Student: The target is a spore coat protein from a Chloroflexota bacterium.

Target sequence: MTMQTATSSTQAIGSPISNEAYNVIAALQAKLEGLEAYRKYAQSDSNQQLWQQLTNLDTQAVNMLVDQLEQMAQNRQLRMRQPGQTT

Starting minibinder: FIDYVIRRIFRIMEETGDEDENLILLIAVYNLMQKNPVSEELVEEVLKYFSQYDPEIVRRFMEDFERRRRQ

The predicted pose of the binder on its target:
């Protein structure tokens, strides 16, 4: 009689990145890329006041996104949650 | 400004102390550094963090992140 291994240990280790975490990281990257672009535009464009105002707004958005990562990490939401797990 | 963001994420990693969460945060840092100029010293610090993890697990998470970025 042949027995297959019946042991399975799927803990939280190795879980894929949650969709929510990916979204925040992608938005953060987009904001940082935009901030670098605004810096370049302000050097070559007569609309320096516009680019400075957008820089101020998007810097605030970056801080919000990092705060969100902090909250998600503290709640262990960056990884994909396993169904039915409770503590 | 990128240096400031990366330093905040390092502090979040220290406060969280969870191996899985910290790996995801570290992948986020690496992705940001690929798009923005950062010092070589900071790159070396990030690589040291990666060396503390199983290389196969790191590769799986990076592939998942890249797959989602491309759709």
């Amino acid at each position: 009689m042949t027995m297959q291994t019946a042991t399975s240990s799927t803990q939280a280790i190795g879980s894929p990145i949650s969709n929510e975490a990916y979204n925040v990281i992608a938005a953060l990257q987009a904001k940082l890329e935009g901030l670098e672009a605004y810096r370049k535009y302000a050097q070559s464009d007569s609309n320096q006041q516009l680019w400075q105002q957008l820089t101020n707004l998007d810097t605030q958005a970056v801080n919000m996104l990092v705060d969100q990562l902090e909250q998600m990490a503290q709640n262990r939401q960056l990884r994909m949650r396993q169904p039915g797990q409770t503590t | 400004f990128i240096d400031y963001v990366i330093r905040r994420i390092f502090r979040i990693m220290e406060e969280t102390g969870d191996e899985d969460e910290n790996l995801i945060l570290l992948i986020a840092v690496y992705n940001l550094m690929q798009k923005n100029p950062v010092s070589e010293e900071l790159v070396e610090e990030v690589l040291k963090y990666f060396s503390q993890y199983d290389p196969e697990i790191v590769r799986r998470f990076m592939e998942d992140f890249e797959r989602r970025r491309r759709q």

The structures and binding effects here are all model predictions, so experiments might show something different.

What happens with aspartate in place of the binder's Glu15 and phenylalanine in place of Arg60?

Tutor: The calculation is indifferent, so the starting design stays the reference. Phe60 packs against target Pro16, where arginine made little contact, but Asp15 still holds a negative charge near target Glu70.

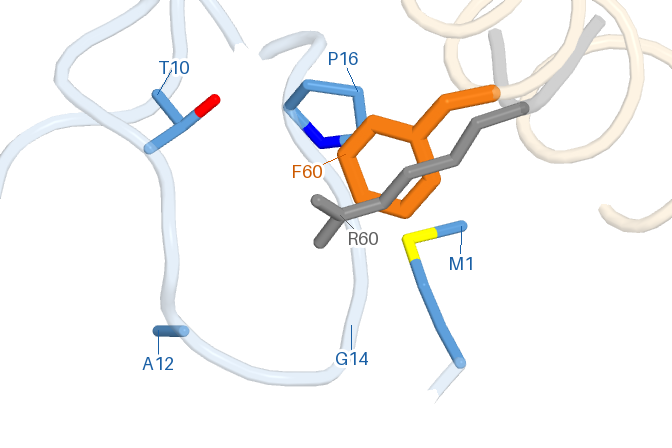
Phenylalanine in place of Arg60 near target Gly14 and Pro16, with the old side chain gray, the new one orange and target residues blue. The close-ups each come from a single predicted structure, whose polar contacts are dashed; the text counts only contacts that most of the models share.

Student: And isoleucine in place of Glu21, in the binder's second helix?

Tutor: That is disfavored by the calculation. Glutamate forms a salt bridge with target Arg79 and hydrogen bonds to the backbone of the target's Gln77, Leu78 and Arg79. Isoleucine still packs against this loop, but its hydrocarbon side chain can make neither polar interaction, which probably explains the loss.

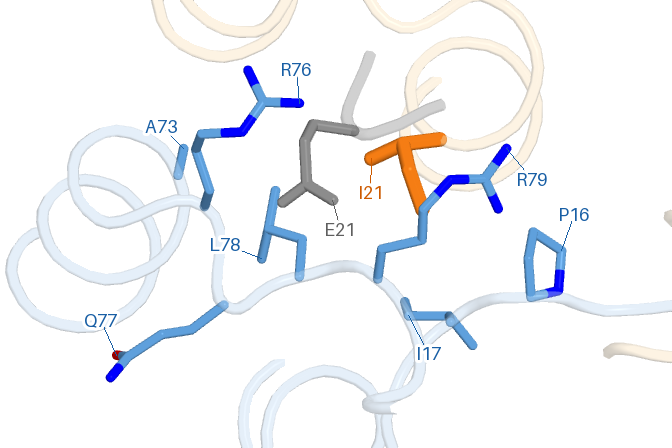
Isoleucine in place of Glu21, with target Arg76, Gln77, Leu78 and Arg79.

Student: What about valine in place of Ile24 and isoleucine in place of Leu32?

Tutor: The pair is neutral. The smaller Val24 still reaches target Ile17, Leu78 and Arg79. Binder Ile32 keeps the hydrophobic contacts with target Leu28 and Leu32, though it loses target Gln29.

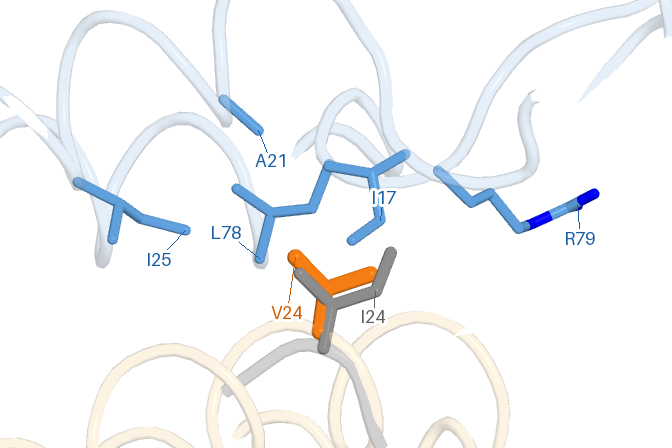
Valine in place of Ile24, with target Ile17, Leu78 and Arg79.

Student: Suppose we have tyrosine in place of Asp18, leucine in place of Phe61 and tyrosine in place of Phe65.

Tutor: The prediction hardly moves. Tyr18 trades salt bridges with target Arg76 and Arg79 for packing on Arg76. Leu61 keeps target Gly14 but loses Ser15, while Tyr65 covers the same target patch as phenylalanine: Ile17, Tyr22 and Ile25.

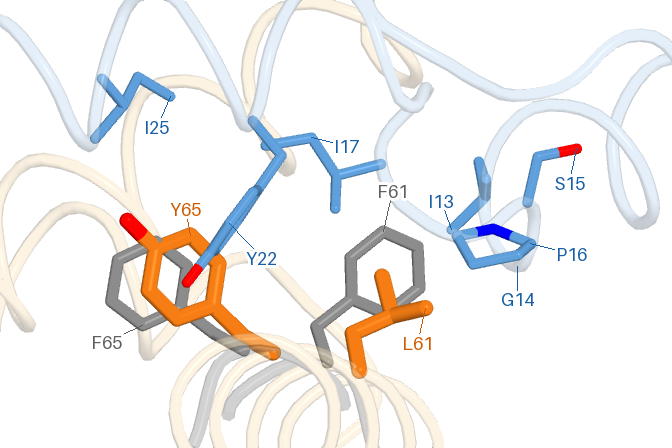
Tyrosine in place of Phe65 and leucine in place of Phe61, with target Gly14, Ile17, Tyr22 and Ile25.

Student: How about tyrosine in place of Lys35 and leucine in place of Asp64?

Tutor: Neither favored nor disfavored. Tyr35 extends the packing from target Gln29 to Glu33, while Leu64 finds no lasting partner. The binder's Phe1 also loses contacts, so gains and losses may cancel.

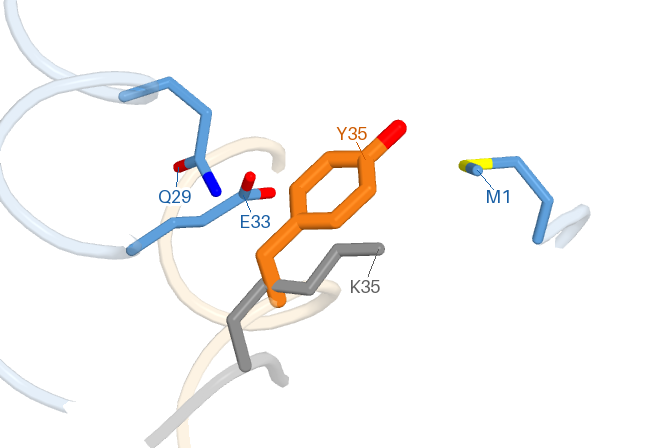
Tyrosine in place of Lys35, with target Gln29 and Glu33.

Student: What of proline in place of Glu19 and glutamate in place of Asp20?

Tutor: The calculation favors this design, and it becomes the reference. The longer Glu20 gives up aspartate's contacts with target Ile13 and forms a salt bridge with target Arg79. Pro19 has no steady target contact, but proline often suits the start of a helix, which is where it sits. Either change could be responsible.

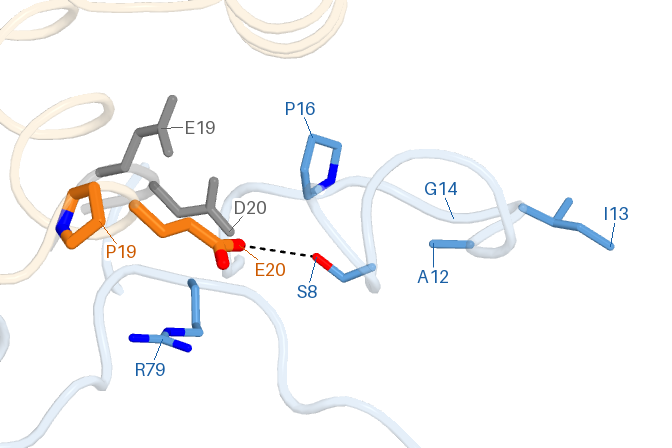
Glutamate in place of Asp20 and proline in place of Glu19, with target Ile13 and Arg79.

Student: On that reference, what about threonine in place of Arg60 and isoleucine in place of Arg68?

Tutor: It comes out about level. Neither residue at 60 holds on to the target. Ile68 keeps the packing on target Tyr22 but loses arginine's hydrogen bonds to target Ser15, Ile17, Ser18 and Asn19. The contacts don't explain why that costs so little.

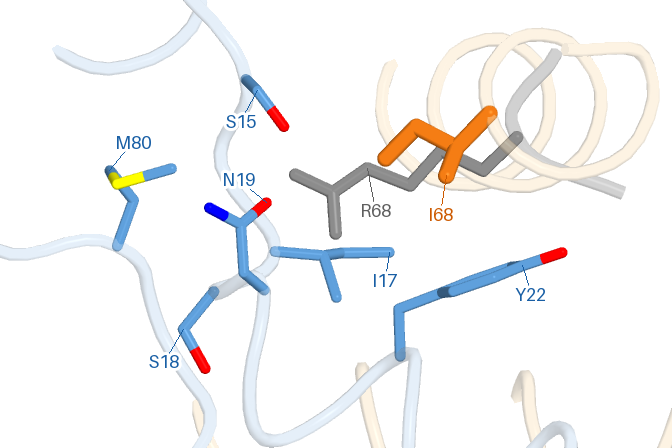
Isoleucine in place of Arg68, with target Ser15, Ile17, Ser18, Asn19 and Tyr22.

Student: And isoleucine in place of the binder's Leu25?

Tutor: Disfavored by the calculation. Both isomers pack against target Leu78, so the direct contact offers no explanation. Isoleucine branches closer to the backbone and may shift the fit, since binder Asp18 and Asp64 lose contacts elsewhere.

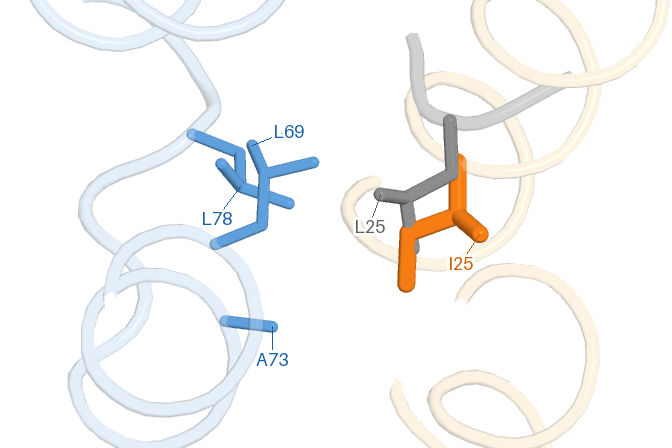
Isoleucine in place of Leu25, with target Leu69, Ala73 and Leu78.

Student: What comes of threonine in place of Glu20 and methionine in place of Glu21?

Tutor: The calculation disfavors them. Both salt bridges to target Arg79 disappear, along with Glu21's hydrogen bonds to the loop backbone. Met21 adds packing on target Ala73, but that apparently cannot replace the polar contacts.

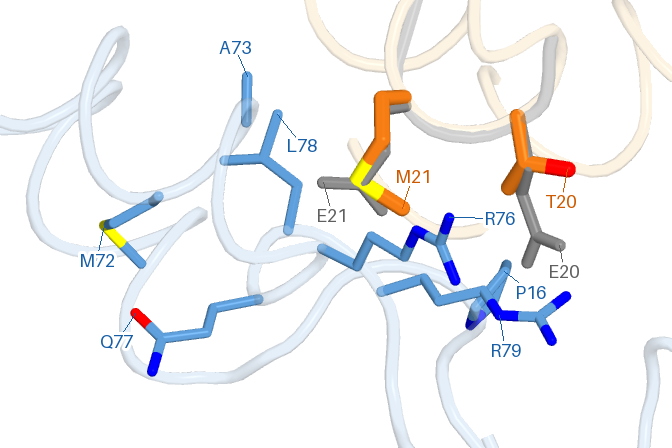
Methionine in place of Glu21 and threonine in place of Glu20, with target Ala73, Arg76, Leu78 and Arg79.

Student: Consider tyrosine in place of Phe1, alanine in place of Val5 and tyrosine in place of Ile24.

Tutor: This combination is disfavored. Tyr1 packs on target Leu35 and Thr55, Ala5 on target Leu32, and Tyr24 adds target Pro16. However, binder Glu21 loses its hydrogen bond to target Gln77. The ring at 24 may crowd that loop, though no one change can be singled out.

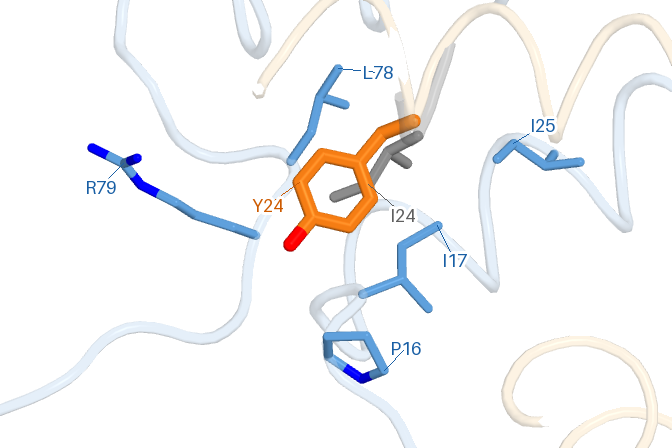
Tyrosine in place of Ile24, with target Pro16, Ile17, Leu78 and Arg79.

Student: What about threonine in place of Ile2, alanine in place of Lys35 and leucine in place of Asn36?

Tutor: These are favored by the calculation, and all three enter the reference. Asn36 only brushes target Gln29, whereas Leu36, in the loop after the second helix, packs on target Leu32 and Glu33. Ala35 stays against target Gln29 and Glu33 without lysine's salt bridge, and position 2 remains marginal. The added hydrophobic cover is a plausible cause, though untested alone.

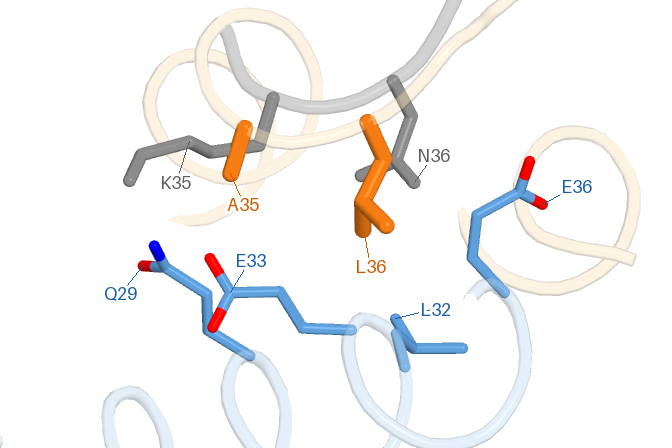
Alanine in place of Lys35 and leucine in place of Asn36, with target Gln29, Leu32 and Glu33.

Student: How do tryptophan in place of Ile9 and asparagine in place of Ile12 fare?

Tutor: They are strongly disfavored. Trp9 reaches target Leu28 and Leu69, and Asn12 stays against target Glu70, but binder Thr16 and Asp18 lose their packing on target Ala73 and Arg76. The large ring may wedge the first helix away, and asparagine offers less hydrophobic surface and weaker helix support.

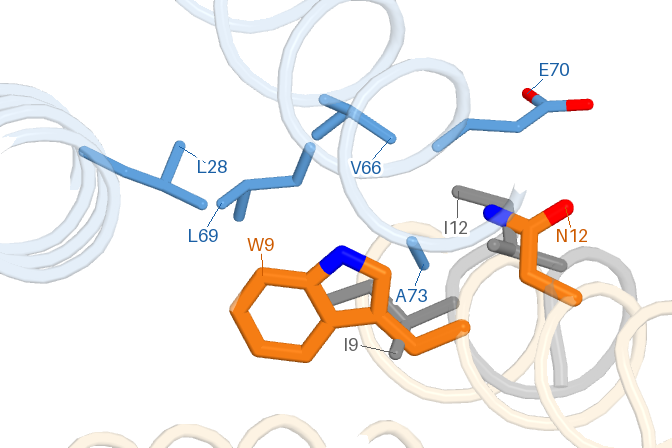
Asparagine in place of Ile12 and tryptophan in place of Ile9, with target Leu28, Leu69 and Glu70.

Student: And alanine in place of Val5, by itself?

Tutor: The calculation favors it, so it joins the reference. Alanine keeps target Leu32 and lets go of Leu28. Binder Phe1 shifts toward target Thr55, and binder Tyr4 gains a hydrogen bond to target Asn63, so a smaller side chain may let this helix settle differently. That also suggests the tyrosines were the problem in the earlier design containing Ala5.

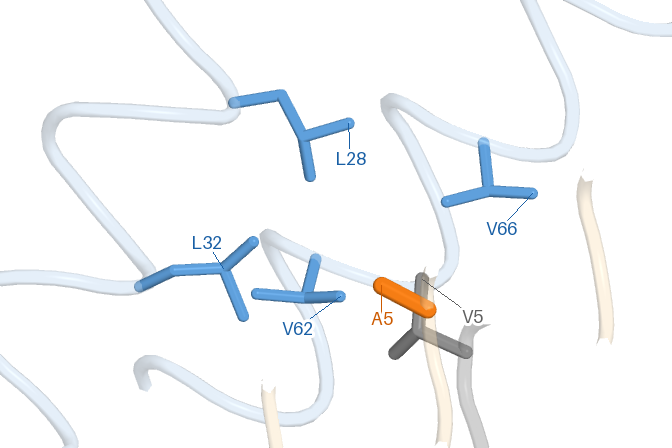
Alanine in place of Val5, with target Leu28, Leu32, Val62 and Val66.

Student: What about serine in place of Ala5, aspartate in place of Glu21 and serine in place of Asn31?

Tutor: That set is disfavored. The polar Ser5 only grazes the target's hydrophobic Leu32, Val62 and Val66, although Ser31 gains a hydrogen bond to target Gln29. Asp21 forms salt bridges with target Arg76 and Arg79 but loses the backbone hydrogen bonds, suggesting that length matters there as well as charge.

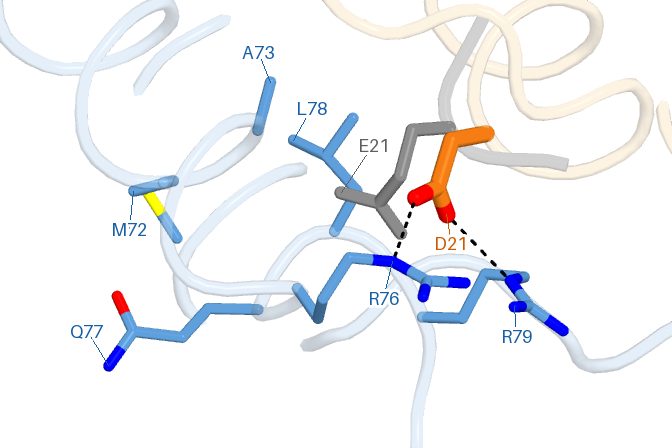
Aspartate in place of Glu21, with target Arg76, Gln77, Leu78 and Arg79.

Student: And phenylalanine in place of Arg69, in the binder's fourth helix?

Tutor: The calculation disfavors it. Ring packing on target Tyr22 replaces a hydrogen bond from the binder's backbone to that tyrosine, and binder Leu36 loses target Glu36. Phenylalanine has the same backbone, so the cause may be a shift in position.

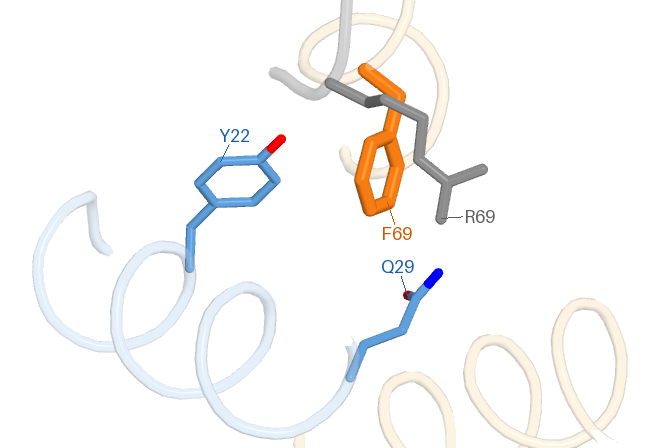
Phenylalanine in place of Arg69, with target Tyr22 and Gln29.

Student: What happens with tryptophan in place of both Phe1 and Phe65?

Tutor: The larger rings are disfavored. Trp1 keeps target Leu35 but trades Arg39 and Thr55 for Thr59. Trp65 keeps target Tyr22 and Ile25 but loses Ile17, so it may fit that patch less well than phenylalanine or tyrosine.

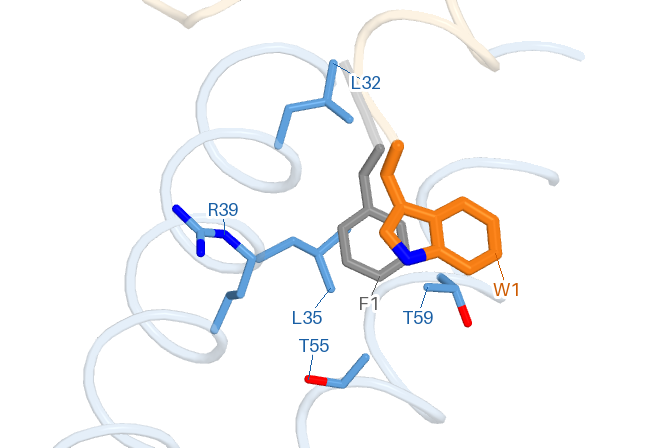
Tryptophan in place of Phe1, with target Leu35, Arg39, Thr55 and Thr59.

Student: How about arginine in place of Glu15 and lysine in place of Pro19?

Tutor: The calculation has no preference. Arg15 gains a salt bridge with target Glu70, while Lys19, like proline, has no stable partner. The bridge may be worth little, or losing proline may offset it.

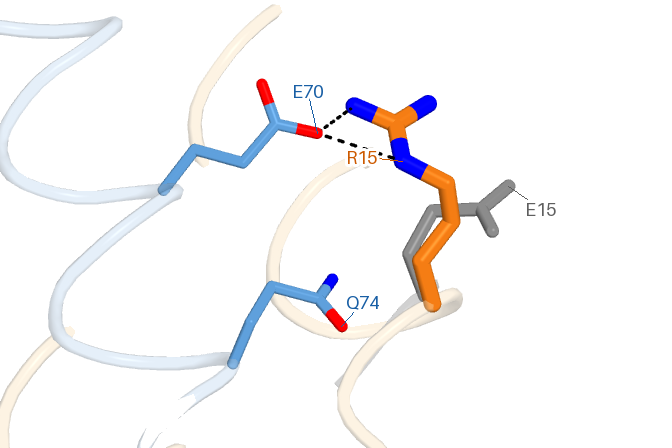
Arginine in place of Glu15, with target Glu70 and Gln74.

Student: And alanine in place of Glu15 with phenylalanine in place of Leu25?

Tutor: This design is heavily disfavored. Ala15 gives up only a faint contact with target Gln74. Phe25 adds target Ala73 to leucine's partners, Leu69 and Leu78, but binder Thr16 loses Ala73 and binder Glu21 loses its hydrogen bonds to the backbone of target Gln77 and Arg79. The ring is probably too bulky here.

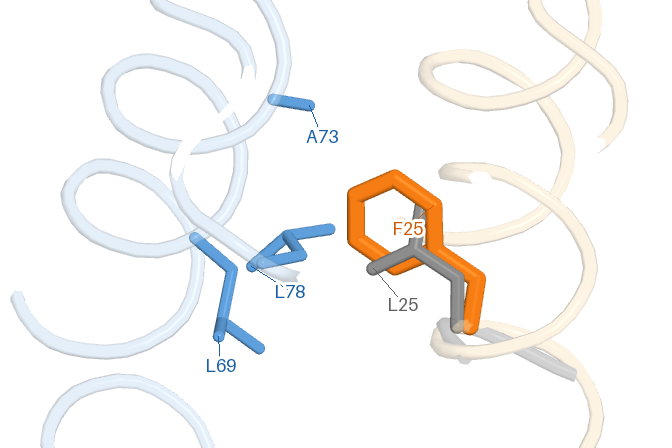
Phenylalanine in place of Leu25, with target Leu69, Ala73 and Leu78.

Student: What about serine in place of Phe1 and isoleucine in place of Leu32?

Tutor: The pair is favored by the calculation and becomes the reference. Binder Ile32 adds target Leu28 to its contacts with Gln29 and Leu32, while Ser1 gives up packing on target Leu35, Arg39 and Thr55. Ile32 appeared earlier in a neutral design, so its share of the credit is uncertain.

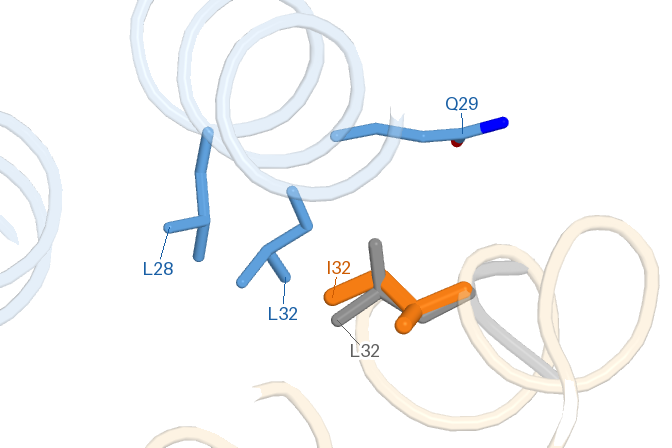
Isoleucine in place of Leu32, with target Leu28, Gln29 and Leu32.

Student: Which design is best overall?

Tutor: This last one, which the calculation strongly favors over the start, with a confidently predicted interface. It carries Ser1, Thr2, Ala5, Pro19, Glu20, Ile32, Ala35 and Leu36.

Its sequence: STDYAIRRIFRIMEETGDPEENLILLIAVYNIMQALPVSEELVEEVLKYFSQYDPEIVRRFMEDFERRRRQ

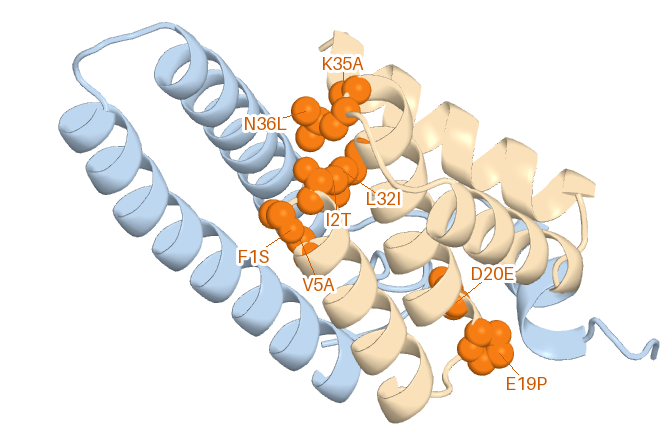
The final complex, with the target pale blue, the binder pale orange and side chains that differ from the start as orange spheres.

Student: So what does this target want from a binder?

Tutor: The predictions favor acidic side chains facing the target's Arg76 to Arg79 loop, especially glutamate at binder position 21, which reaches both Arg79 and the backbone. Every design replacing it is disfavored. Glu20 adds another salt bridge.

They also favor a moderately sized hydrophobic surface: binder Leu25 against target Leu69 and Leu78, isoleucine or valine at 24 against target Ile17, and binder Ala5, Ile32 and Leu36 around target Leu32. Binder Phe65 covers target Ile17, Tyr22 and Ile25, and binder Arg8 pairs with target Asp67 and Glu70, though it is never varied.

The predictions argue against isoleucine at binder position 25 and phenylalanine at 69. From combined changes, they also caution against large rings at 9, 24 and 25, tryptophan at 1 or 65, and small polar residues at 5 or 12. Extra packing tends to be disfavored when it comes at the cost of the hydrogen bonds to the target's loop.